# A nanobody against a sigma-70 family RNA polymerase sigma factor

A helix-borne tyrosine is the landmark of this site on a sigma-70 family RNA polymerase sigma factor from a Saprospiraceae bacterium. Side chains from CDR1, CDR2 and the framework of a 112-residue nanobody gather around its ring. The structures and binding changes described here are a model's predictions, and none has been observed experimentally.

Target sequence: MKPEELEALDLLRQEFKLEFAADPDLNQIIEQLADQVAYYLEHKPDLLFSYFYRMDIDEQDVAHVLNFPQEEPVNILLAKMIFYRQVARAQTKLHYRQSPIEWDFQDDPYSS

Starting nanobody: EVQLVESGGGLVQAGGSLRLSCVASGITISNNNLAWYRQPPGNERDWVATIWGSYIAYADSVKGRFTVSRDNAKNTLYLQMNSLEPEDTATYYCWDGSNDIWGQGTLVTVSS

Here is the predicted structure of the unmutated complex.
């Protein structure tokens, strides 16, 4: 997994108490997160919507998923939304760690 | 046998637009986890945008200016880049996360 995805997973693992075997793939992450999202939608929707607000997840995007027909299950789409919001936040955080005082030349986009 | 080939990069003035293409061969990309990354000169590779099934996400720095899309009939991933800024100068890579395959990259240079 990429550094921003690893950071996102670490935060989400704590926030949603996700449990994985070592080295989960993105499908496994989304499936488990989607199960938690479905639970919160049914039993604790106020907590889930408060989480969306704190994460700066666009209310119109959430409302669109909930109120219009979708090609994928609602819990899967909301899980992807949560995951990629954390990825975006993690990328900003990693940029501060990679400020001009340190050069990292270990990432090669063509490495196997 | 599996290959991703980017094209459409070039030199453009700030405020301009470019459309990048990524043609896949040897695989069908229709519902794969597909993404655009970019590597600015002398910097690490940054996530730009994802399209995964019906879900689309963008990095905060490009949201509202860039649009990712997919043409399943042409087995092609696109990135429409509008309102380009000098900070968008980078080599742009497509990535198929379902198969963990990278393209060769296409250089985008945005002059002020």

Numbering is sequential along each chain and follows no antibody scheme. The landmark, target Tyr84, hydrogen-bonds to binder Asn33 and lies against binder Trp47, Thr50, Trp52, Tyr55 and Ala57. Charged target residues flank it: Glu72 and Lys80 meet CDR2, Arg85 pairs with binder Asp60, and Lys2 meets CDR3 and the framework. All substitutions are in the binder, and each variant is made from and compared with the template, the best design so far.

## S54R and Y55M

In CDR2, Ser54 hydrogen-bonds to target Glu72, while Tyr55 rests on target Lys80, Met81 and Tyr84. Variant S54R/Y55M is predicted to be a severely compromised binder. No reliable pose emerges. A small hydrogen-bonding side chain and an aromatic ring are removed together, so either loss could be responsible.

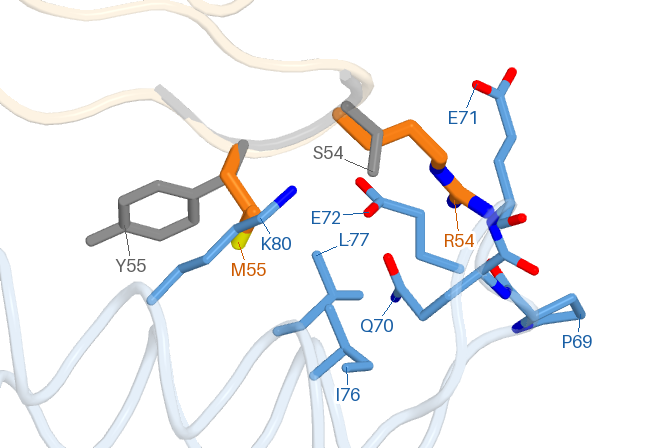
Y55M and S54R near target Glu71, Glu72, Leu77 and Lys80, with old side chains gray, new ones orange and target residues blue. In every panel, a dashed line is a polar contact in that particular model; the discussion ignores those that don't recur across predictions.

## G53R and A57G

Binder Gly53 grazes target Glu72, and Ala57 sits against target Tyr84. With G53R and A57G, the modelled grip on the target is far weaker. The complex has no dependable arrangement. Arginine may be repelled by nearby target Lys80, while glycine takes away a methyl contact and may loosen the loop.

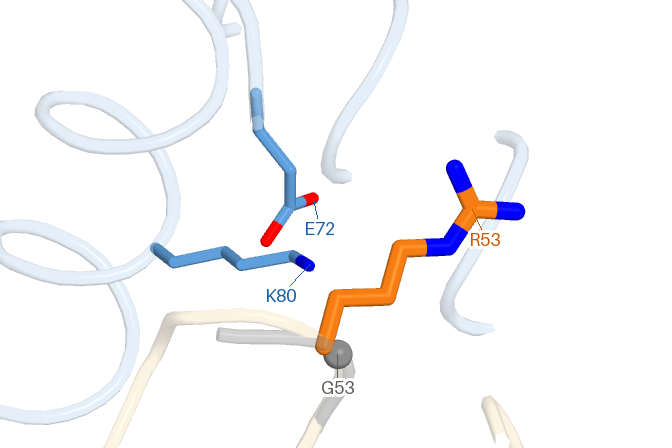
G53R beside target Glu72 and Lys80.

## G53D and W95Y

Gly53, at the edge of target Glu72, becomes aspartate, and CDR3 Trp95, which leans on target Lys2, becomes tyrosine. The pair gives a better predicted binder and is carried forward as the template.

Asp53 forms a salt bridge with target Lys80, although it also lies against the like-charged Glu72. Tyr95 keeps the packing on Lys2 and adds a hydrogen bond to it. Elsewhere, binder Asp46 gains a hydrogen bond to target Gln91, Trp47 reaches target Glu4 and Tyr55 reaches target Leu77, while Trp52 loses a backbone hydrogen bond to Lys80. Giving both lysines polar partners plausibly explains the gain, but the credit cannot be divided.

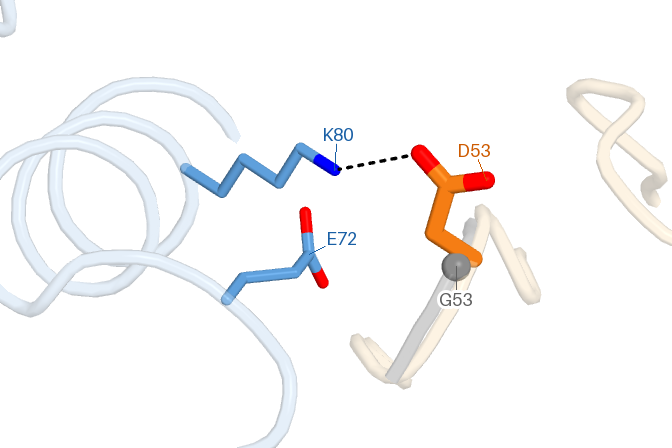
G53D with target Glu72 and Lys80.

## W52I

Binder Trp52 spans target Leu26, Asn27, Ile30, Lys80 and Tyr84. As a result of W52I, computed affinity falls sharply. The model finds no convincing pose. Isoleucine is hydrophobic, but it probably lacks the broad, flat surface with which an indole bridges these helical segments.

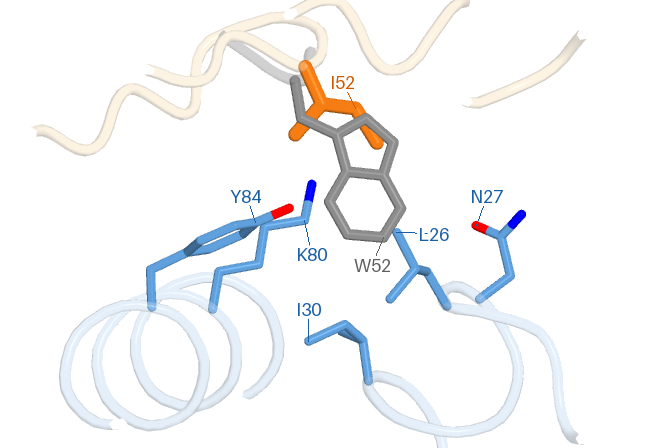
W52I among target Leu26, Asn27, Ile30, Lys80 and Tyr84.

## S54R

In the template, Ser54 touches target Glu71 and hydrogen-bonds to Glu72 through both backbone and side chain. Against that template, S54R alone is predicted to bind far worse. Its placement is uncertain. Although arginine complements glutamate in charge, this position seems to need a short side chain with close hydrogen-bond geometry. This substitution could by itself account for the earlier S54R/Y55M result.

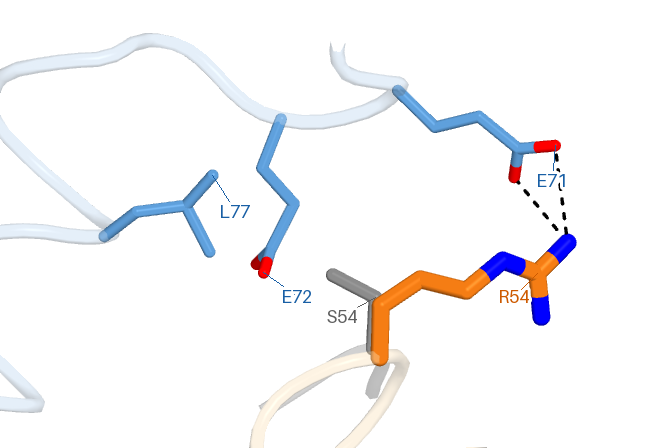
S54R near target Glu71, Glu72 and Leu77.

## Y55F and A57N

Binder Tyr55 covers target Leu77, Lys80, Met81 and Tyr84, and Ala57 adjoins the same tyrosine. Variant Y55F/A57N behaves in the model as a greatly weakened binder. No trustworthy complex results. Phenylalanine removes only a hydroxyl, whereas asparagine puts a larger, polar group against the target ring. The latter looks more disruptive, though this pair cannot settle the matter.

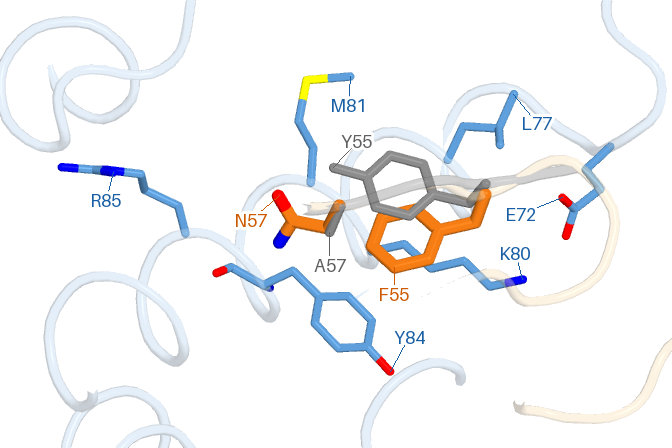
Y55F and A57N beside target Leu77, Lys80, Met81 and Tyr84.

## S54K and D100W

Ser54 holds the target's Glu71–Glu72 loop, and CDR3 Asp100 forms a salt bridge with target Lys2 in the template. With S54K and D100W, the nanobody is expected to hold the target much less well. Its pose is unresolved. Lysine may fit as poorly as arginine at position 54, and tryptophan cannot supply the charge that paired with Lys2.

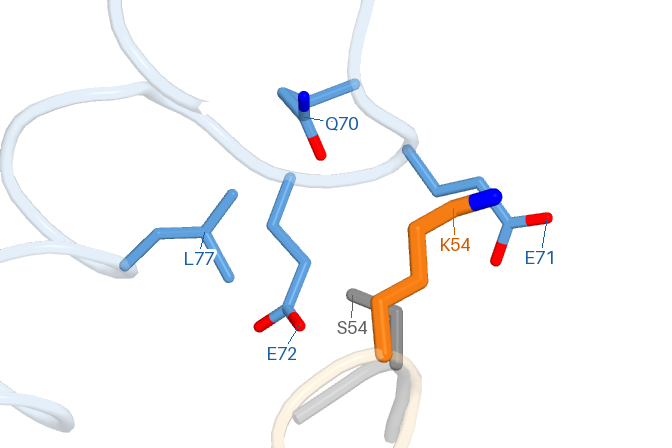
S54K near target Gln70, Glu71, Glu72 and Leu77.

## Y55F and A57R

Tyr55, lying across target Leu77, Lys80, Met81 and Tyr84, again becomes phenylalanine, while Ala57, against Tyr84, becomes arginine. The prediction is a much worse binder.

Both new residues touch Tyr84, but the pose shifts and Phe55 misses Leu77. Binder Trp52 regains its backbone bond to Lys80 and meets target Phe83. However, hydrogen bonds are lost between binder Asn33 and Tyr84, binder Tyr37 and target Glu4, and binder Asp46 and target Gln91. Making room for arginine may pull the nanobody out of register.

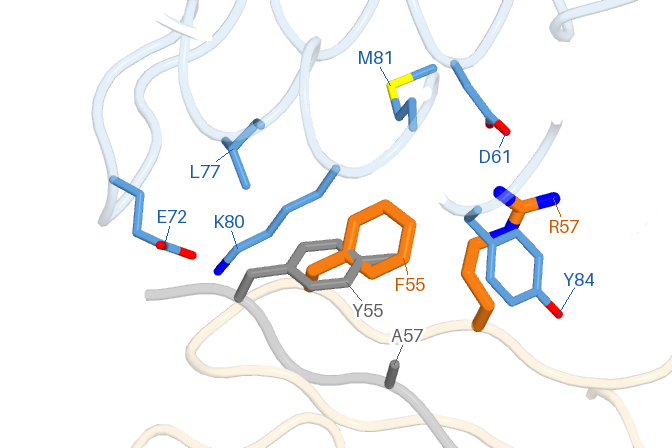
Y55F and A57R with target Leu77, Lys80, Met81 and Tyr84.

## D100L

Binder Asp100 is the charged partner of target Lys2. As a result of D100L, predicted affinity decreases. Leu100 makes no lasting contact with the target. Binder Tyr37 picks up packing on target Glu4, and Asp53 loses its packing on target Glu72. The missing salt bridge is the simplest explanation, and it is consistent with the result for the D100W pair.

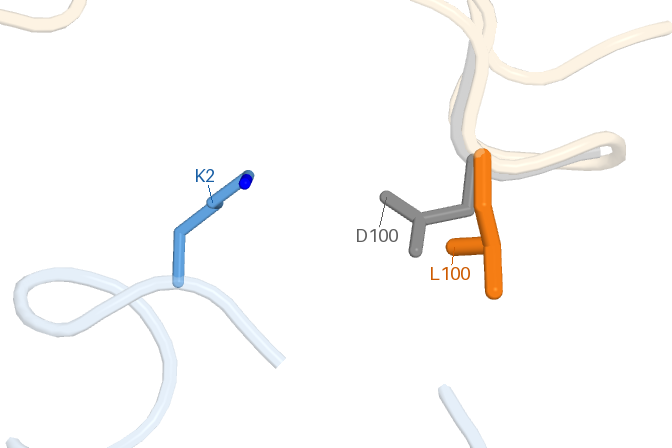
D100L beside target Lys2.

## N33I and A57L

Binder Asn33 hydrogen-bonds to target Tyr84, and Ala57 packs against it. Relative to the template, N33I/A57L is computed to be far worse. The model cannot place it with confidence. Isoleucine has no side-chain group to replace the hydrogen bond, and leucine may crowd the ring. Added hydrophobic bulk does not appear to help here, whichever substitution dominates.

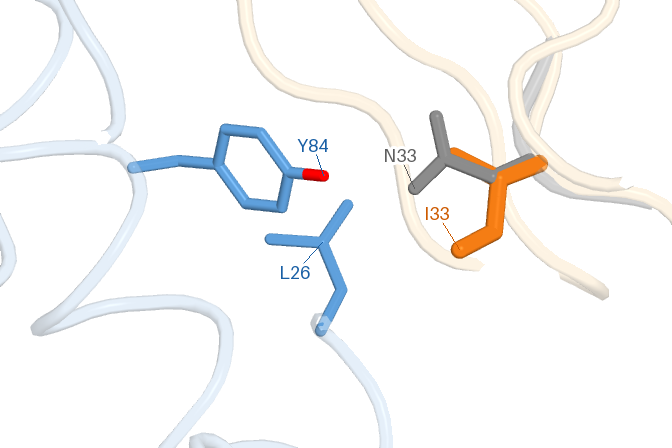
N33I near target Leu26 and Tyr84.

## S54I and Y58G

Ser54 engages target Glu71 and Glu72, whereas binder Tyr58 only brushes target Ala88. Variant S54I/Y58G is modelled as a heavily impaired binder. It has no well-defined pose. Like arginine and lysine, isoleucine is larger than serine and lacks its hydroxyl. Glycine at 58 could also destabilize the binder's own strand.

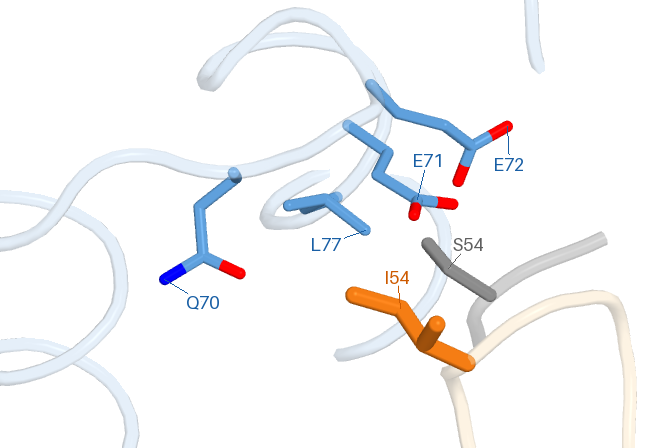
S54I beside target Gln70, Glu71, Glu72 and Leu77.

## T50M

Binder Thr50 lies against target Tyr84. With T50M, the predicted hold on the target is much poorer. Met50 still touches Tyr84, so the contacts do not explain the loss. A long, flexible side chain may simply fit this crowded spot less well than compact threonine.

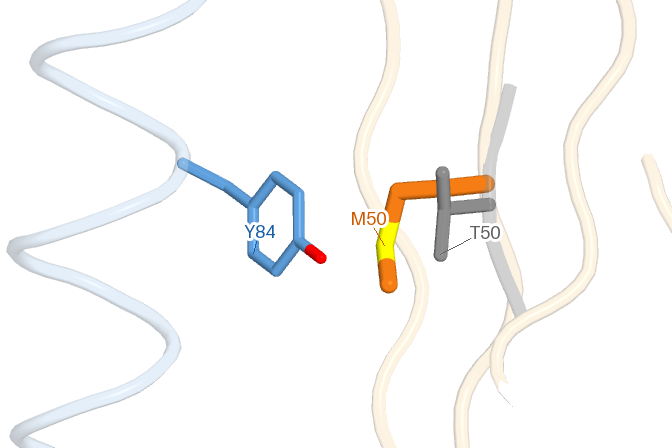
T50M against target Tyr84.

## D53E and Y95W

Asp53 pairs with target Lys80 while lying against Glu72, and Tyr95 packs on and hydrogen-bonds to target Lys2. D53E with Y95W yields a far worse binder in the calculation.

Glu53 stays close to the like-charged Glu72 but forms no salt bridge, and Trp95 only skims target Lys2 and Glu5. The contacts from binder Asp46 to target Gln91 and binder Trp47 to target Glu4 disappear. Trp52 recovers its backbone bond to Lys80 and Ser54 packs on Glu72, without making up the deficit. Glutamate seems to keep aspartate's electrostatic cost without its benefit, although the reversion at 95 may matter as much.

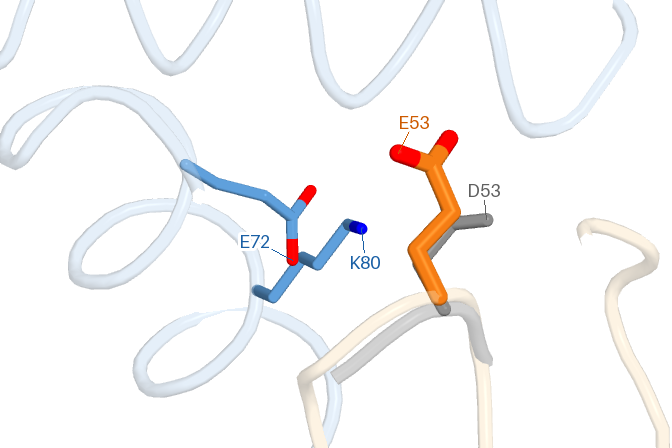
D53E with target Glu72 and Lys80.

## T50L and Y55E

Binder Thr50 and Tyr55 both touch target Tyr84, and Tyr55 also covers Leu77, Lys80 and Met81. As a result of T50L and Y55E, modelled affinity drops steeply. The nanobody adopts a different pose, with Leu50 on target His64 and Phe68 and Glu55 making no steady contact. A carboxylate probably suits the largely nonpolar patch poorly, and leucine, like methionine, may be too large at 50.

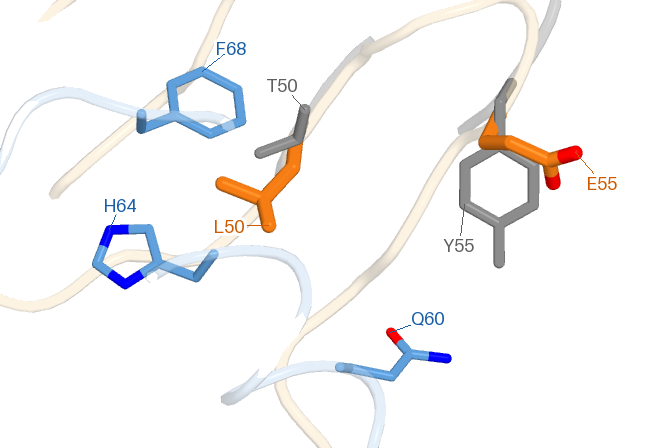
Y55E and T50L with target Gln60, His64 and Phe68.

## D53L and Y95F

Asp53 bridges to target Lys80 beside Glu72, and Tyr95 hydrogen-bonds to target Lys2. Compared with the template, D53L/Y95F is expected to bind far more weakly. No credible pose is found. The substitutions remove the carboxylate and the hydroxyl, which supports the importance of polar partners for the lysines without showing which matters more.

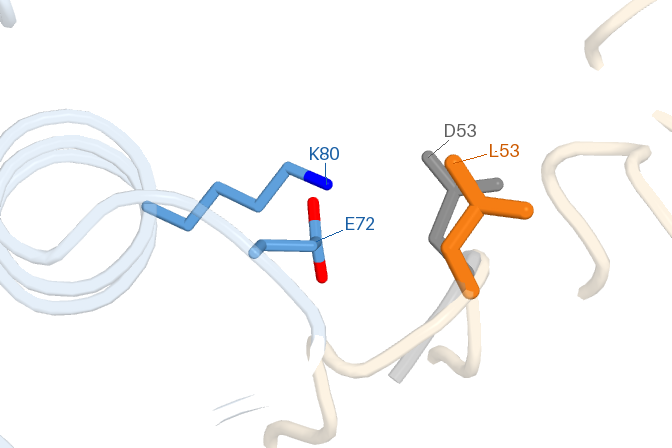
D53L near target Glu72 and Lys80.

## W52L

Binder Trp52 links target Leu26, Asn27 and Ile30 with Lys80 and Tyr84. Variant W52L is predicted to be a badly compromised binder. It docks differently, bringing Leu52 to target Asp10 and Phe20. As with isoleucine, a smaller aliphatic side chain appears unable to anchor the original pose.

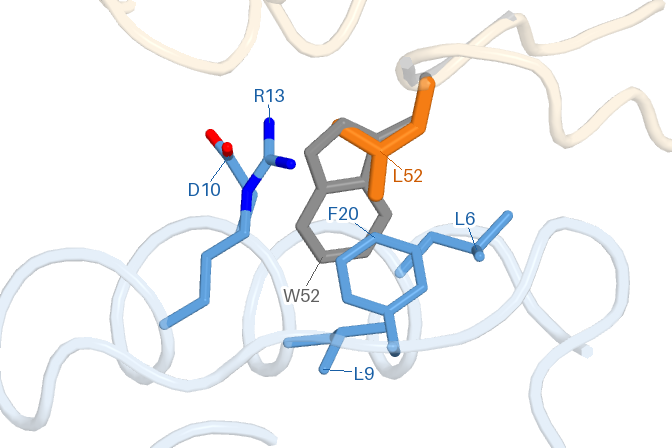
W52L with target Leu6, Leu9, Asp10, Arg13 and Phe20.

## Y55F

Binder Tyr55 packs on target Leu77, Lys80, Met81 and Tyr84. With Y55F alone, the nanobody is predicted to grip the target better, and this variant becomes the template.

Phe55 touches the same residues, so the contacts offer no direct explanation. The hydroxyl had no evident hydrogen-bond partner on the target, and removing it may lower the cost of burying the ring. The result also points to position 57 as the likely source of the losses in Y55F/A57N and Y55F/A57R.

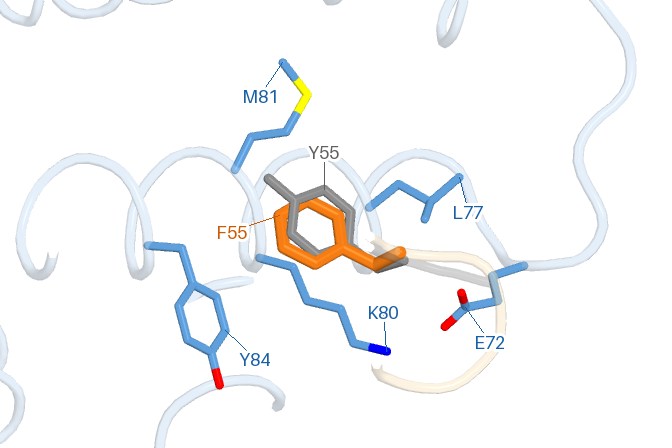
Y55F against target Leu77, Lys80, Met81 and Tyr84.

## The resulting design

The best design overall carries G53D, Y55F and W95Y. It is predicted to bind far better than the starting nanobody, with a confidently modelled interface.

Final nanobody: EVQLVESGGGLVQAGGSLRLSCVASGITISNNNLAWYRQPPGNERDWVATIWDSFIAYADSVKGRFTVSRDNAKNTLYLQMNSLEPEDTATYYCYDGSNDIWGQGTLVTVSS

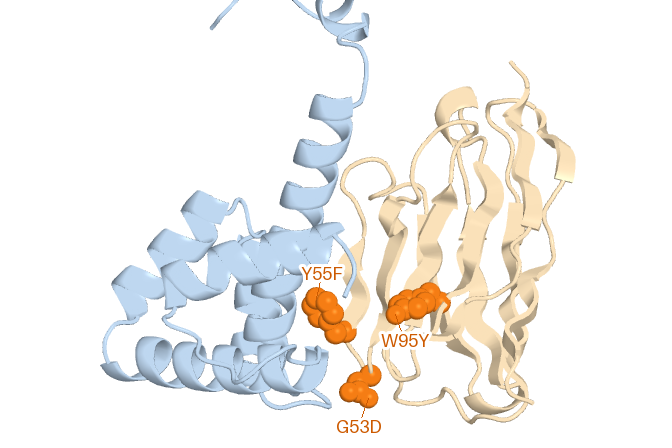
The whole complex, with the target pale blue, the binder pale orange and the side chains that differ from the start as orange spheres.

## What the target asks of a binder

The predictions favor a close fit around target Tyr84. Binder position 52 calls for tryptophan's broad ring, and position 55 for an aromatic ring, preferably phenylalanine. Compact Thr50 and Ala57 and hydrogen-bonding Asn33 complete the surround, although positions 33 and 57 were changed only alongside others.

At the charged margins, the predictions favor precisely placed polar groups: Ser54 for target Glu72, Asp53 for target Lys80, and Tyr95 and Asp100 for target Lys2. The evidence for Asp53 and Tyr95 is joint. Binder Tyr37, Asp46, Trp47, Asp60 and Trp102 add supporting contacts, but their preferences are untested.

The changes to avoid, on these predictions, are aliphatic replacements for Trp52, added bulk at 50, 54 or 57, and removal of the lysines' polar partners. A complementary charge is not enough at this site, where side-chain length and shape appear to decide whether it can be used.